# A nanobody on the helix and strand face of a BON domain

## The surface being covered

The target is a BON domain-containing protein from Pirellulaceae, and the sequence used may be just one domain of it. The binder, a nanobody (VHH), covers a face built from two helices' worth of side chains and an adjoining strand. Every structure and every change in binding described here was computed by a prediction model, and none was measured in the lab.

Target sequence: MNRNLQSIEFRVKSSLTRVGCVDLIVTDFGDGDVEIAGHVDSYNDRVLAITVTRALPGVRRITDSMRH

Starting nanobody sequence: DVQLVESGGGLVQAGGSLRVSCAASGRTSDLAATGWFRQAPGKEREFVAAILLSRGSTYYADSVKGRFTISRDSAKNTVYLQMNSLKPEDTAVYYCAASDVVSEHLVDPPLLYEYWGQGTQVTVSS

This is the structural model for those sequences.
Amino acid sequence: MNRNLQSIEFRVKSSLTRVGCVDLIVTDFGDGDVEIAGHVDSYNDRVLAITVTRALPGVRRITDSMRH
Amino acid sequence: DVQLVESGGGLVQAGGSLRVSCAASGRTSDLAATGWFRQAPGKEREFVAAILLSRGSTYYADSVKGRFTISRDSAKNTVYLQMNSLKPEDTAVYYCAASDVVSEHLVDPPLLYEYWGQGTQVTVSS
Repeated sequence: MNRNLQSIEFRVKSSLTRVGCVDLIVTDFGDGDVEIAGHVDSYNDRVLAITVTRALPGVRRITDSMRH
Repeated sequence: DVQLVESGGGLVQAGGSLRVSCAASGRTSDLAATGWFRQAPGKEREFVAAILLSRGSTYYADSVKGRFTISRDSAKNTVYLQMNSLKPEDTAVYYCAASDVVSEHLVDPPLLYEYWGQGTQVTVSS
């Protein structure tokens, strides 16, 4: 059985996709220490990506590595 | 949980200096940034300065650049805001805030800060 659907990475990526943040790469380094990388088109999209990610259960810390 | 306690506010004459402090306690290991915000009567809370705790990178609002300096004493879990060349328009309640987000691009929105202190009053007389 594939368990990626319950991972923090999958749940964050799914939520980001739902709000239109689609060119992002999410990495969980363990215990909710999450990095968001990839491309973001605007300040508002960066804010949206970070706030959506922070609201998800299990996310303790976010590193913003997104490029403009 | 994290608690933030500001201190060092007070009354100071225009042109003077004041240092406010923010001591963090509790589960501070996840904190990535500490910022200072201020709110004058009848105005919205505005960003003043921030420091990224791991790298020490600092950021300032245009209105305070060259006059205010944010710094950190990691041994004491304390962040300072040194305010020089104070003006009456600097009068406000100054709030310390802390965030679990590491970003060199996004430091100024209050919504990014999860923990807040009670505020300390700074009054600059003319």

Residues are numbered sequentially along each chain, not by an antibody scheme. On the target, the helical residues Tyr43, Arg46, Val47, Ile50 and Arg54 lie beside a strand running from Arg61 to Asp64, with Arg60 in the loop just before it. The surface is therefore greasy in the middle and rich in positive charge.

The binder's long CDR3 did most of the work in the starting design. Its Asp100 and Val102 paired backbone to backbone with the target's strand at Ile62 and Asp64, while its Val101 sat against Ile50 and Ile62. Its Ser103 hydrogen-bonded to Asp64, and its Leu106 lay over Tyr43, Arg46 and Val47. The backbones of its Leu111 and Leu112 hydrogen-bonded to the target's Arg54. From CDR1, the binder's Asp30 formed a salt bridge with Arg60.

## CDR1 beside Arg61

The first design changed CDR1 position 32 from alanine to leucine. Per the model, A32L probably boosts affinity for the target, and it became the running best. Ala32 had made only slight contact with the target's Arg61, whereas Leu32 packed against it. The binder's Asp100 also came to rest on Arg61, and the backbone of its Ser29 gained a hydrogen bond there. The likely reason is size: leucine has more surface to bury than alanine.

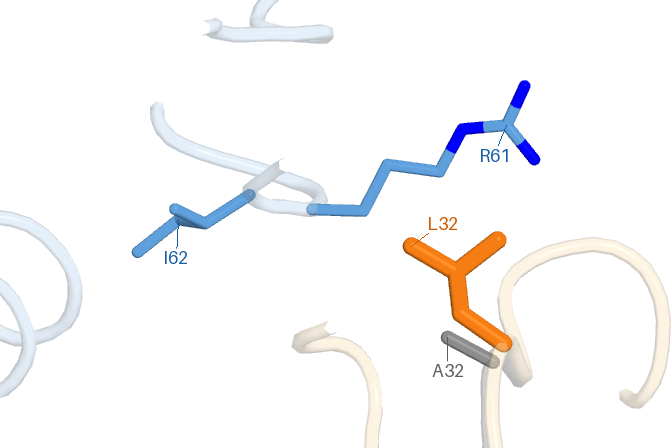
Close-up of A32L with the target's Arg61 and Ile62; the old side chain is gray, the new one orange and the target's residues blue. The close-ups each come from a single predicted structure, whose polar contacts are dashed; the text follows the consensus of the predictions, so the two can differ.

## CDR3 over the helices

The next design combined one CDR1 change with three in CDR3: D30T + H105Y + P109S + L112T. Provided all four are present, the binder's hold on the target is predicted to loosen greatly, so the running best stayed as it was. Before the changes, Asp30 was paired with the target's Arg60, His105 lay on Arg46, Pro109 touched Tyr43 lightly, and the backbone of Leu112 bonded to Arg54. The model gave no trustworthy placement afterwards, so the new contacts are unknown and the loss cannot be pinned on any one change.

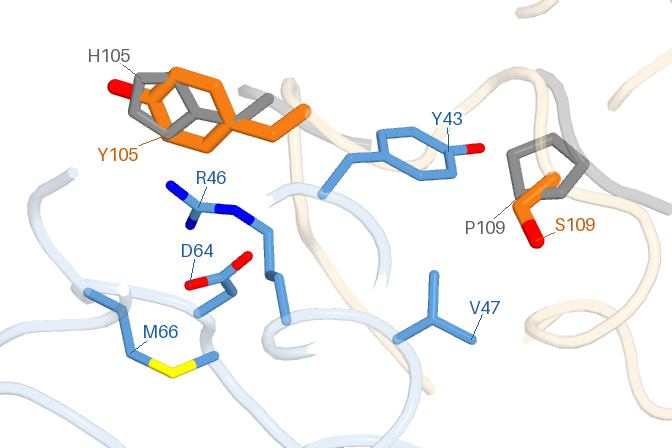
Close-up of H105Y and P109S, with the target's Tyr43, Arg46, Val47, Asp64 and Met66.

Four CDR3 positions then changed together: S103N + L106R + L111P + L112I. The predicted outcome of this set for engagement of the target was a heavy loss, and it was set aside. The original residues spanned the loop's footprint, from Ser103 on the target's Asp64, through Leu106 on Tyr43, Arg46 and Val47, to the backbone bonds with Arg54. Again the variant could not be placed reliably. L106R would bring a positive charge towards the target's Arg46, which may have contributed, but the changes were not separated.

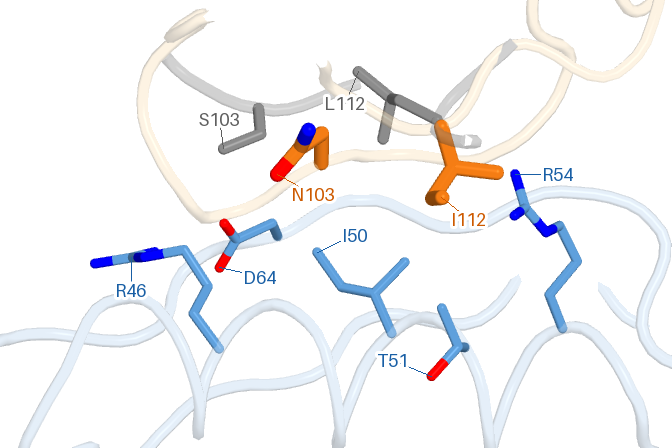
Close-up of L112I and S103N, with the variant laid onto the earlier design's pose, and the target's Arg46, Ile50, Thr51, Arg54 and Asp64.

Next, proline 109 in CDR3 was exchanged for asparagine. P109N vs. the running best (predicted binding): advantage to the variant, which was carried forward. Pro109 had only grazed the target's Tyr43, while Asn109 formed a hydrogen bond with it. A polar side chain can make such a bond and proline's cannot, which offers a plausible reason for the gain.

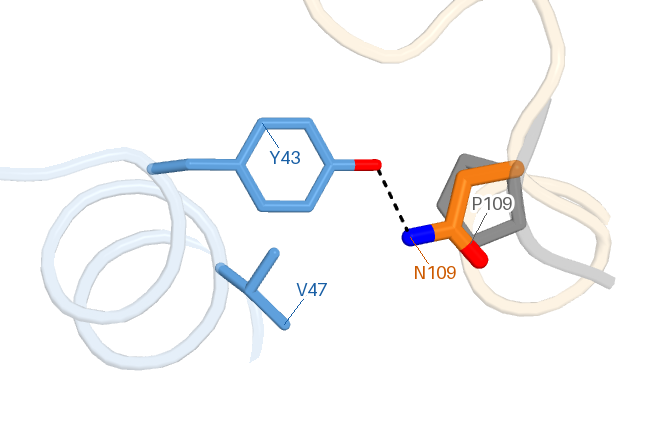
Close-up of P109N with the target's Tyr43 and Val47.

## CDR1, CDR2 and the start of CDR3 around the arginines

The following design touched all three loops: L32Y + R55D + S99A + D100N. For binding to the target, the combination is predicted to be strongly detrimental, so it was dropped. Tyr32 still packed on the target's Arg61 and added a hydrogen bond to it. Asn100 lost its predecessor's packing on Arg61 but kept the backbone pairing with Ile62, and its side chain bonded to the backbone of Arg60. Ala99 gave up a slight contact with Arg54, and position 55 had no steady contact before or after. These contacts do not explain so large a loss.

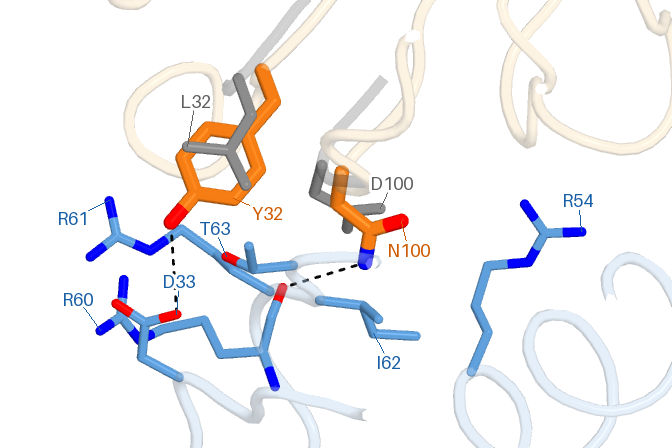
Close-up of D100N and L32Y, with the target's Asp33, Arg54, Arg60, Arg61, Ile62 and Thr63.

In CDR2, serine 54 was then replaced by arginine. With S54R, the binder was predicted to hold the target just as firmly, and the running best was kept. Ser54 had no steady contact. Arg54 of the binder came close to the target's Arg61, a meeting of like charges, while the binder's Asp30 gained packing on that same Arg61. The two effects may have roughly cancelled.

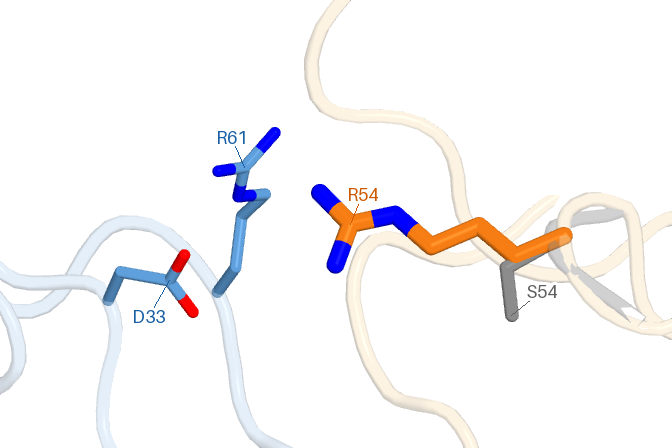
Close-up of S54R with the target's Asp33 and Arg61.

## CDR3 along the strand and at its tip

Valine 102, in the part of CDR3 that pairs with the target's strand, was changed to isoleucine. Per the model, V102I probably lowers affinity for the target, so valine stayed. Both residues paired through the backbone with Ile62 and Asp64 and packed on Thr63. The listed contacts are identical and leave the loss unexplained.

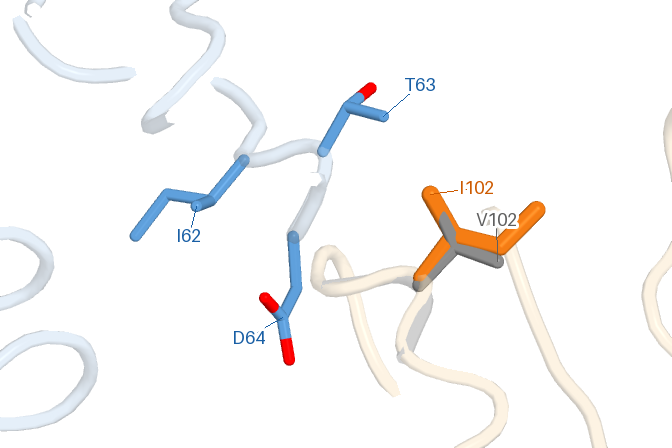
Close-up of V102I with the target's Ile62, Thr63 and Asp64.

Further along the loop, proline 110 was changed to leucine. Provided P110L is present, the binder's hold on the target is expected to stay where it was, and the change was not adopted. Neither side chain had a steady contact with the target, which fits the flat result.

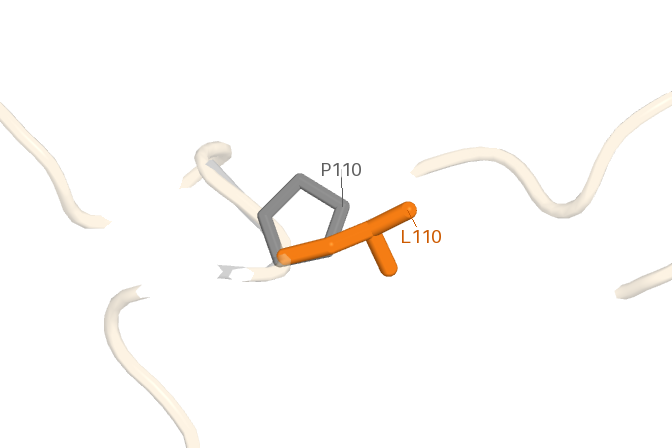
Close-up of P110L, where no target residue is close enough to be drawn.

At the neighbouring position, asparagine 109 was changed to tyrosine. The predicted outcome of N109Y for engagement of the target was no real change, so asparagine remained. The hydrogen bond to the target's Tyr43 disappeared, and Tyr109 packed on Val47 instead. One kind of contact seems to have made up for the other.

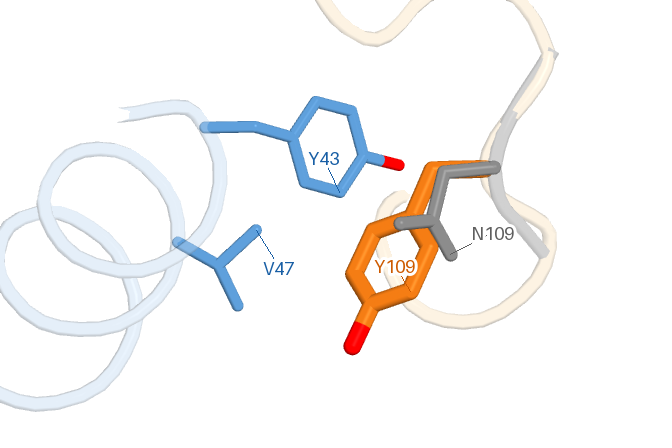
Close-up of N109Y with the target's Tyr43 and Val47.

## CDR1 against Arg60 and Arg61

Position 32 came up again, this time with leucine changed to isoleucine. L32I vs. the running best (predicted binding): a large advantage to the running best, which was retained. Leu32 had packed on the target's Arg61, but Ile32 made only light contact with Arg61 and Ile62. The binder's Asp100 also lost its packing on Arg61, and its Val102 lost Thr63. The two side chains are equally greasy and similar in size, so the difference probably lies in their shape.

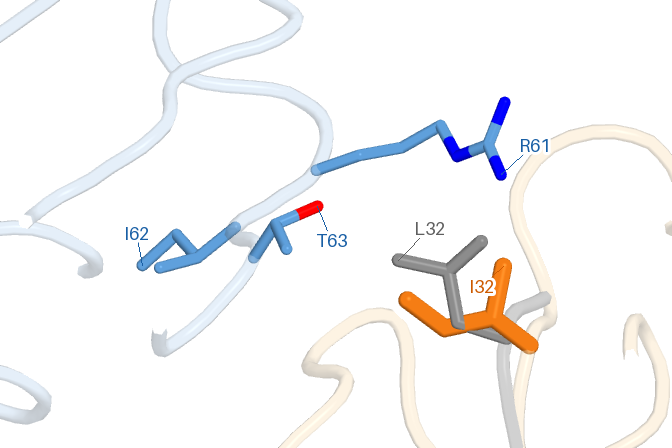
Close-up of L32I with the target's Arg61, Ile62 and Thr63.

Aspartate 30 was then changed to threonine on its own. For binding to the target, D30T is predicted to be detrimental, and aspartate was kept. Asp30 had packed on the target's Arg60 and formed a salt bridge with it, while Thr30 packed on Arg61 instead. Threonine carries no charge to pair with an arginine, which probably accounts for the loss.

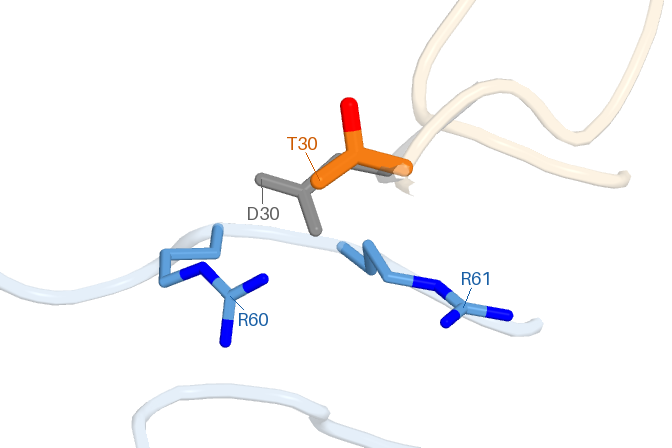
Close-up of D30T with the target's Arg60 and Arg61.

## CDR2 and CDR3 between Asp33 and Arg60

A CDR2 and CDR3 combination followed: S54R + R55G + S99A + D100N. With these changes, the binder was predicted to hold the target about as firmly as before, so none was carried forward. The binder's Arg54 now formed a salt bridge with the target's Asp33, though it still sat near Arg61. Asp30 gained packing and a salt bridge with Arg61. Against that, Asn100 lost the packing on Arg61 while keeping its backbone pairing, and Ala99 lost a slight contact with Arg54. Gains and losses appear to have balanced.

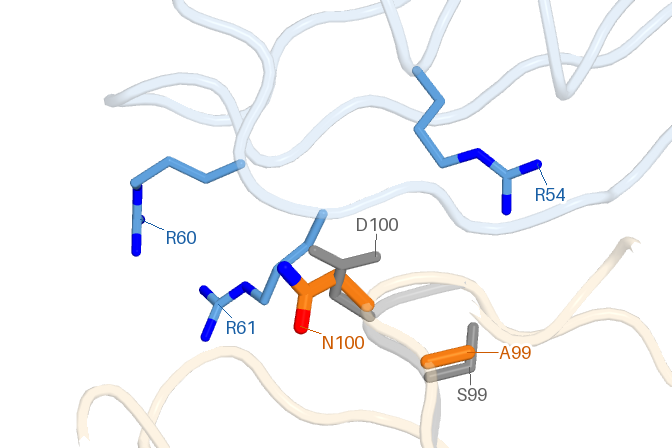
Close-up of D100N and S99A with the target's Arg54, Arg60 and Arg61.

Serine 103, on the target's Asp64, was changed to arginine. Per the model, S103R probably lowers affinity for the target, and by a wide margin, so serine stayed. Ser103 had packed on Asp64 and hydrogen-bonded to it. The model could not place the variant dependably. Opposite charges might have suggested a good match with Asp64, so the likelier problem is arginine's bulk in a spot that held a small residue.

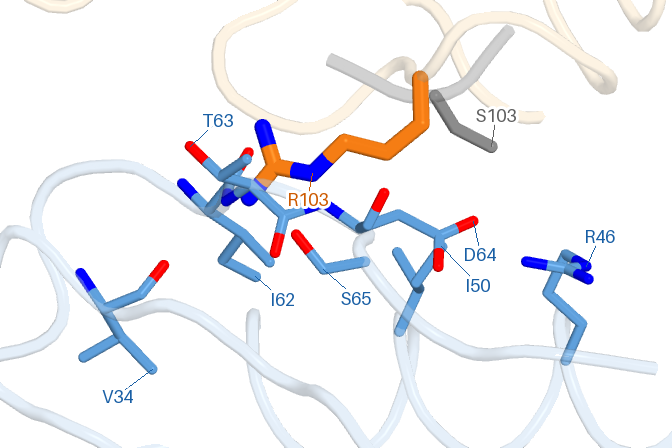
Close-up of S103R, with the variant laid onto the earlier design's pose, and the target's Val34, Arg46, Ile50, Ile62, Thr63, Asp64 and Ser65.

The next design spread four changes over the three loops: A33T + S54R + D100R + P110L. Provided they are present together, the binder's hold on the target is predicted to tighten, and all four entered the running best. Arg100 kept the backbone pairing with Ile62, packed on Arg60, and used its side chain to hydrogen-bond to the backbone of the target's Arg54, Val59 and Arg60. The binder's Arg54 again met Asp33, with Arg61 close by. Asp30 lost its packing on Arg60, and the binder's Arg27 came near that residue's like charge. Positions 33 and 110 had no steady contact. S54R and P110L had each been neutral alone, so the new bonds from Arg100 are a reasonable explanation, though neither D100R nor A33T was tested by itself.

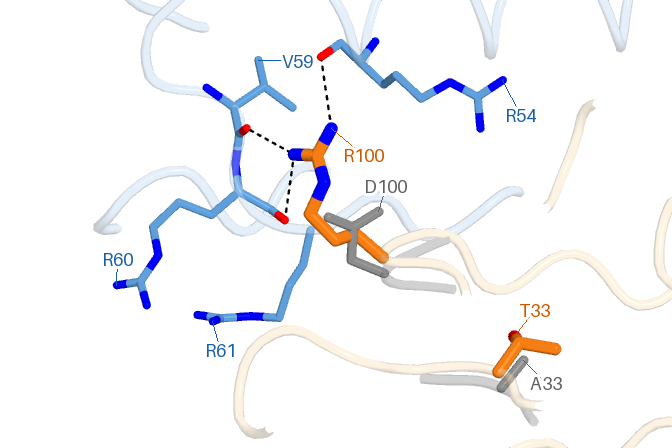
Close-up of D100R and A33T with the target's Arg54, Val59, Arg60 and Arg61.

## CDR3 back over Tyr43, Val47 and the strand

Leucine 106, at the greasy centre of the interface, was changed to glutamate. The predicted outcome of L106E for engagement of the target was a loss, so leucine was kept. Glu106 gained a salt bridge with the target's Arg46 and still packed on Arg46 and Val47, but it lost Tyr43. Asn109 lost its hydrogen bond to Tyr43 too, while Asp30 regained packing on Arg60. The new salt bridge probably did not repay the cost of placing a charge in a greasy patch.

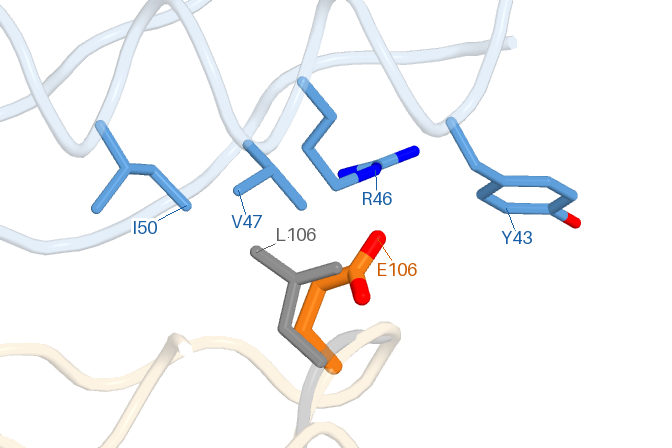
Close-up of L106E with the target's Tyr43, Arg46, Val47 and Ile50.

Leucine 111 was then changed to isoleucine. L111I vs. the running best (predicted binding): a tie, and leucine stayed. The backbone hydrogen bond to the target's Arg54 was present with either residue, and the binder's Leu106 gained packing on Ile50. Keeping that backbone bond probably explains why the swap was tolerated.

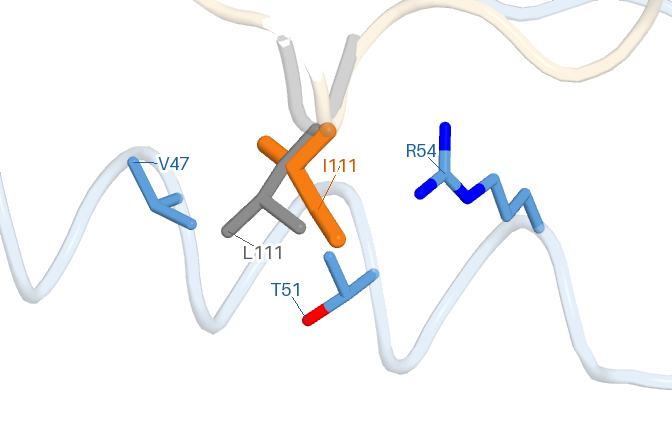
Close-up of L111I with the target's Val47, Thr51 and Arg54.

Asparagine 109 was next cut back to alanine. For binding to the target, N109A is predicted to be neutral, and it was not adopted. The hydrogen bond to Tyr43 gave way to a light touch, while Asp30 packed on Arg60 and Leu111 on Val47. Those gains may have covered the loss, and the bond from Asn109 does not look essential.

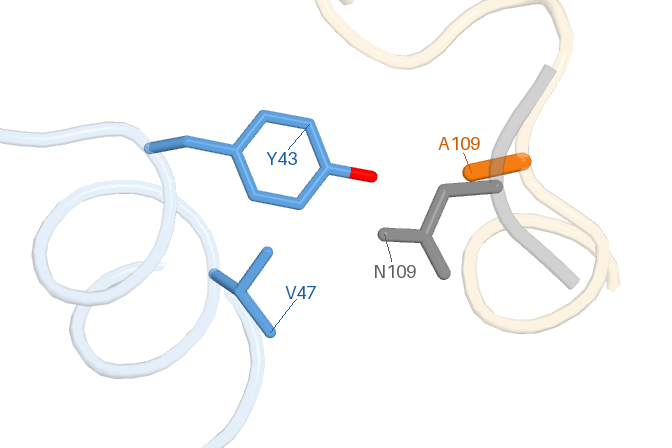
Close-up of N109A with the target's Tyr43 and Val47.

Next door, aspartate 108 was changed to asparagine. With D108N, the binder was predicted to hold the target just as firmly, so aspartate remained. Both residues only skimmed the target's Tyr43, and Asp30 gained packing on Arg60. The negative charge at 108 seems to matter little.

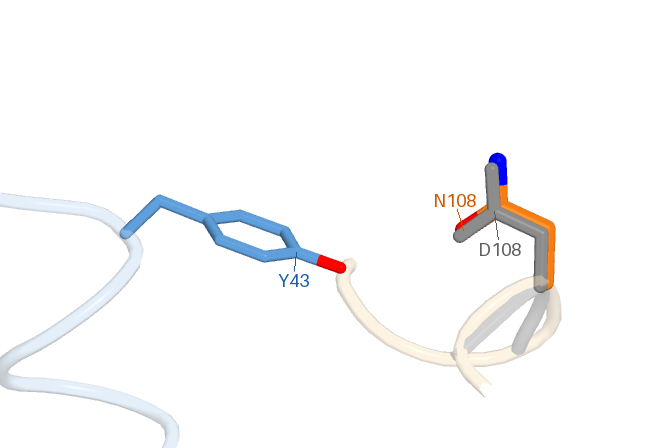
Close-up of D108N with the target's Tyr43.

Finally, valine 102 was changed to tyrosine. Per the model, V102Y probably does not alter affinity for the target, and valine was kept. The backbone pairing with Ile62 and Asp64 and the packing on Thr63 all persisted. Elsewhere, Asp30 packed on Arg60 and Leu106 on Ile50, but Arg100 lost its packing on Arg60 and came near the like charge of the target's Arg54. These shifts may have offset one another.

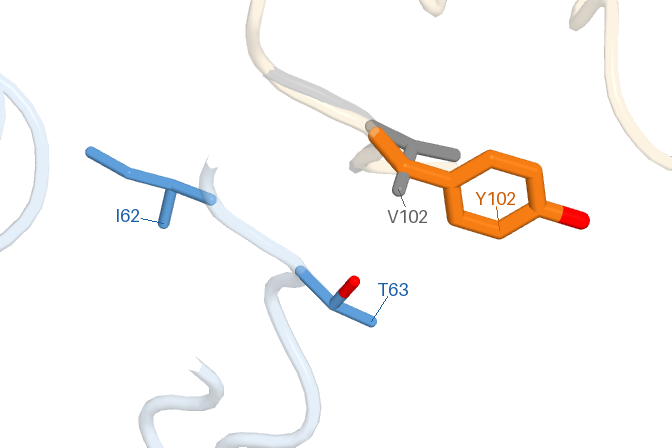
Close-up of V102Y with the target's Ile62 and Thr63.

The overall best was therefore the design carrying A32L + A33T + S54R + D100R + P109N + P110L, with predicted binding far better than the start.

Final nanobody sequence: DVQLVESGGGLVQAGGSLRVSCAASGRTSDLLTTGWFRQAPGKEREFVAAILLRRGSTYYADSVKGRFTISRDSAKNTVYLQMNSLKPEDTAVYYCAASRVVSEHLVDNLLLYEYWGQGTQVTVSS

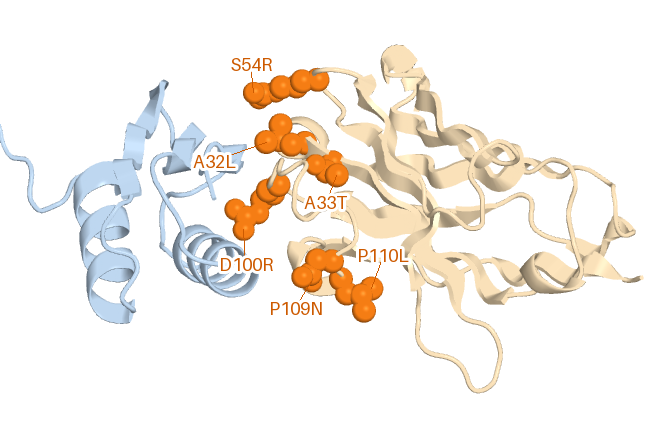
The whole final complex, with the target pale blue, the binder pale orange, and the side chains that differ from the start shown as orange spheres.

## What this target wants from a binder

The predictions favor a CDR3 that pairs with the target's strand at Ile62 and Asp64 and then crosses its helices. Position 106 should be greasy to cover Tyr43 and Val47: glutamate lost ground there, and arginine appeared only in a failed set. Position 103 should stay small and polar beside Asp64, since arginine was very costly. At 102, valine and tyrosine both served, but isoleucine did not, for reasons the contacts leave open.

Around Arg60 and Arg61, the predictions favor a negative charge at position 30 and leucine at 32. Isoleucine at 32 was much worse, and tyrosine there was tried only within a failed set. Arginine at 100 looks promising because it can bond to the target's backbone, but its benefit was seen only alongside other changes. Arginine at 54 can reach Asp33, yet added nothing measurable in the predictions when tried alone.

The edge near Tyr43 is more forgiving. Asparagine improved on proline at 109, but tyrosine and alanine then matched it, and positions 108 and 110 tolerated their single swaps. At 111, leucine and isoleucine were equivalent. Proline at 111 and both replacements at 112 appeared only in failed sets, so caution is sensible there, but no firm rule follows. Above all, the predictions advise against placing bulk at 103, charge at 106, or a neutral residue such as threonine at 30.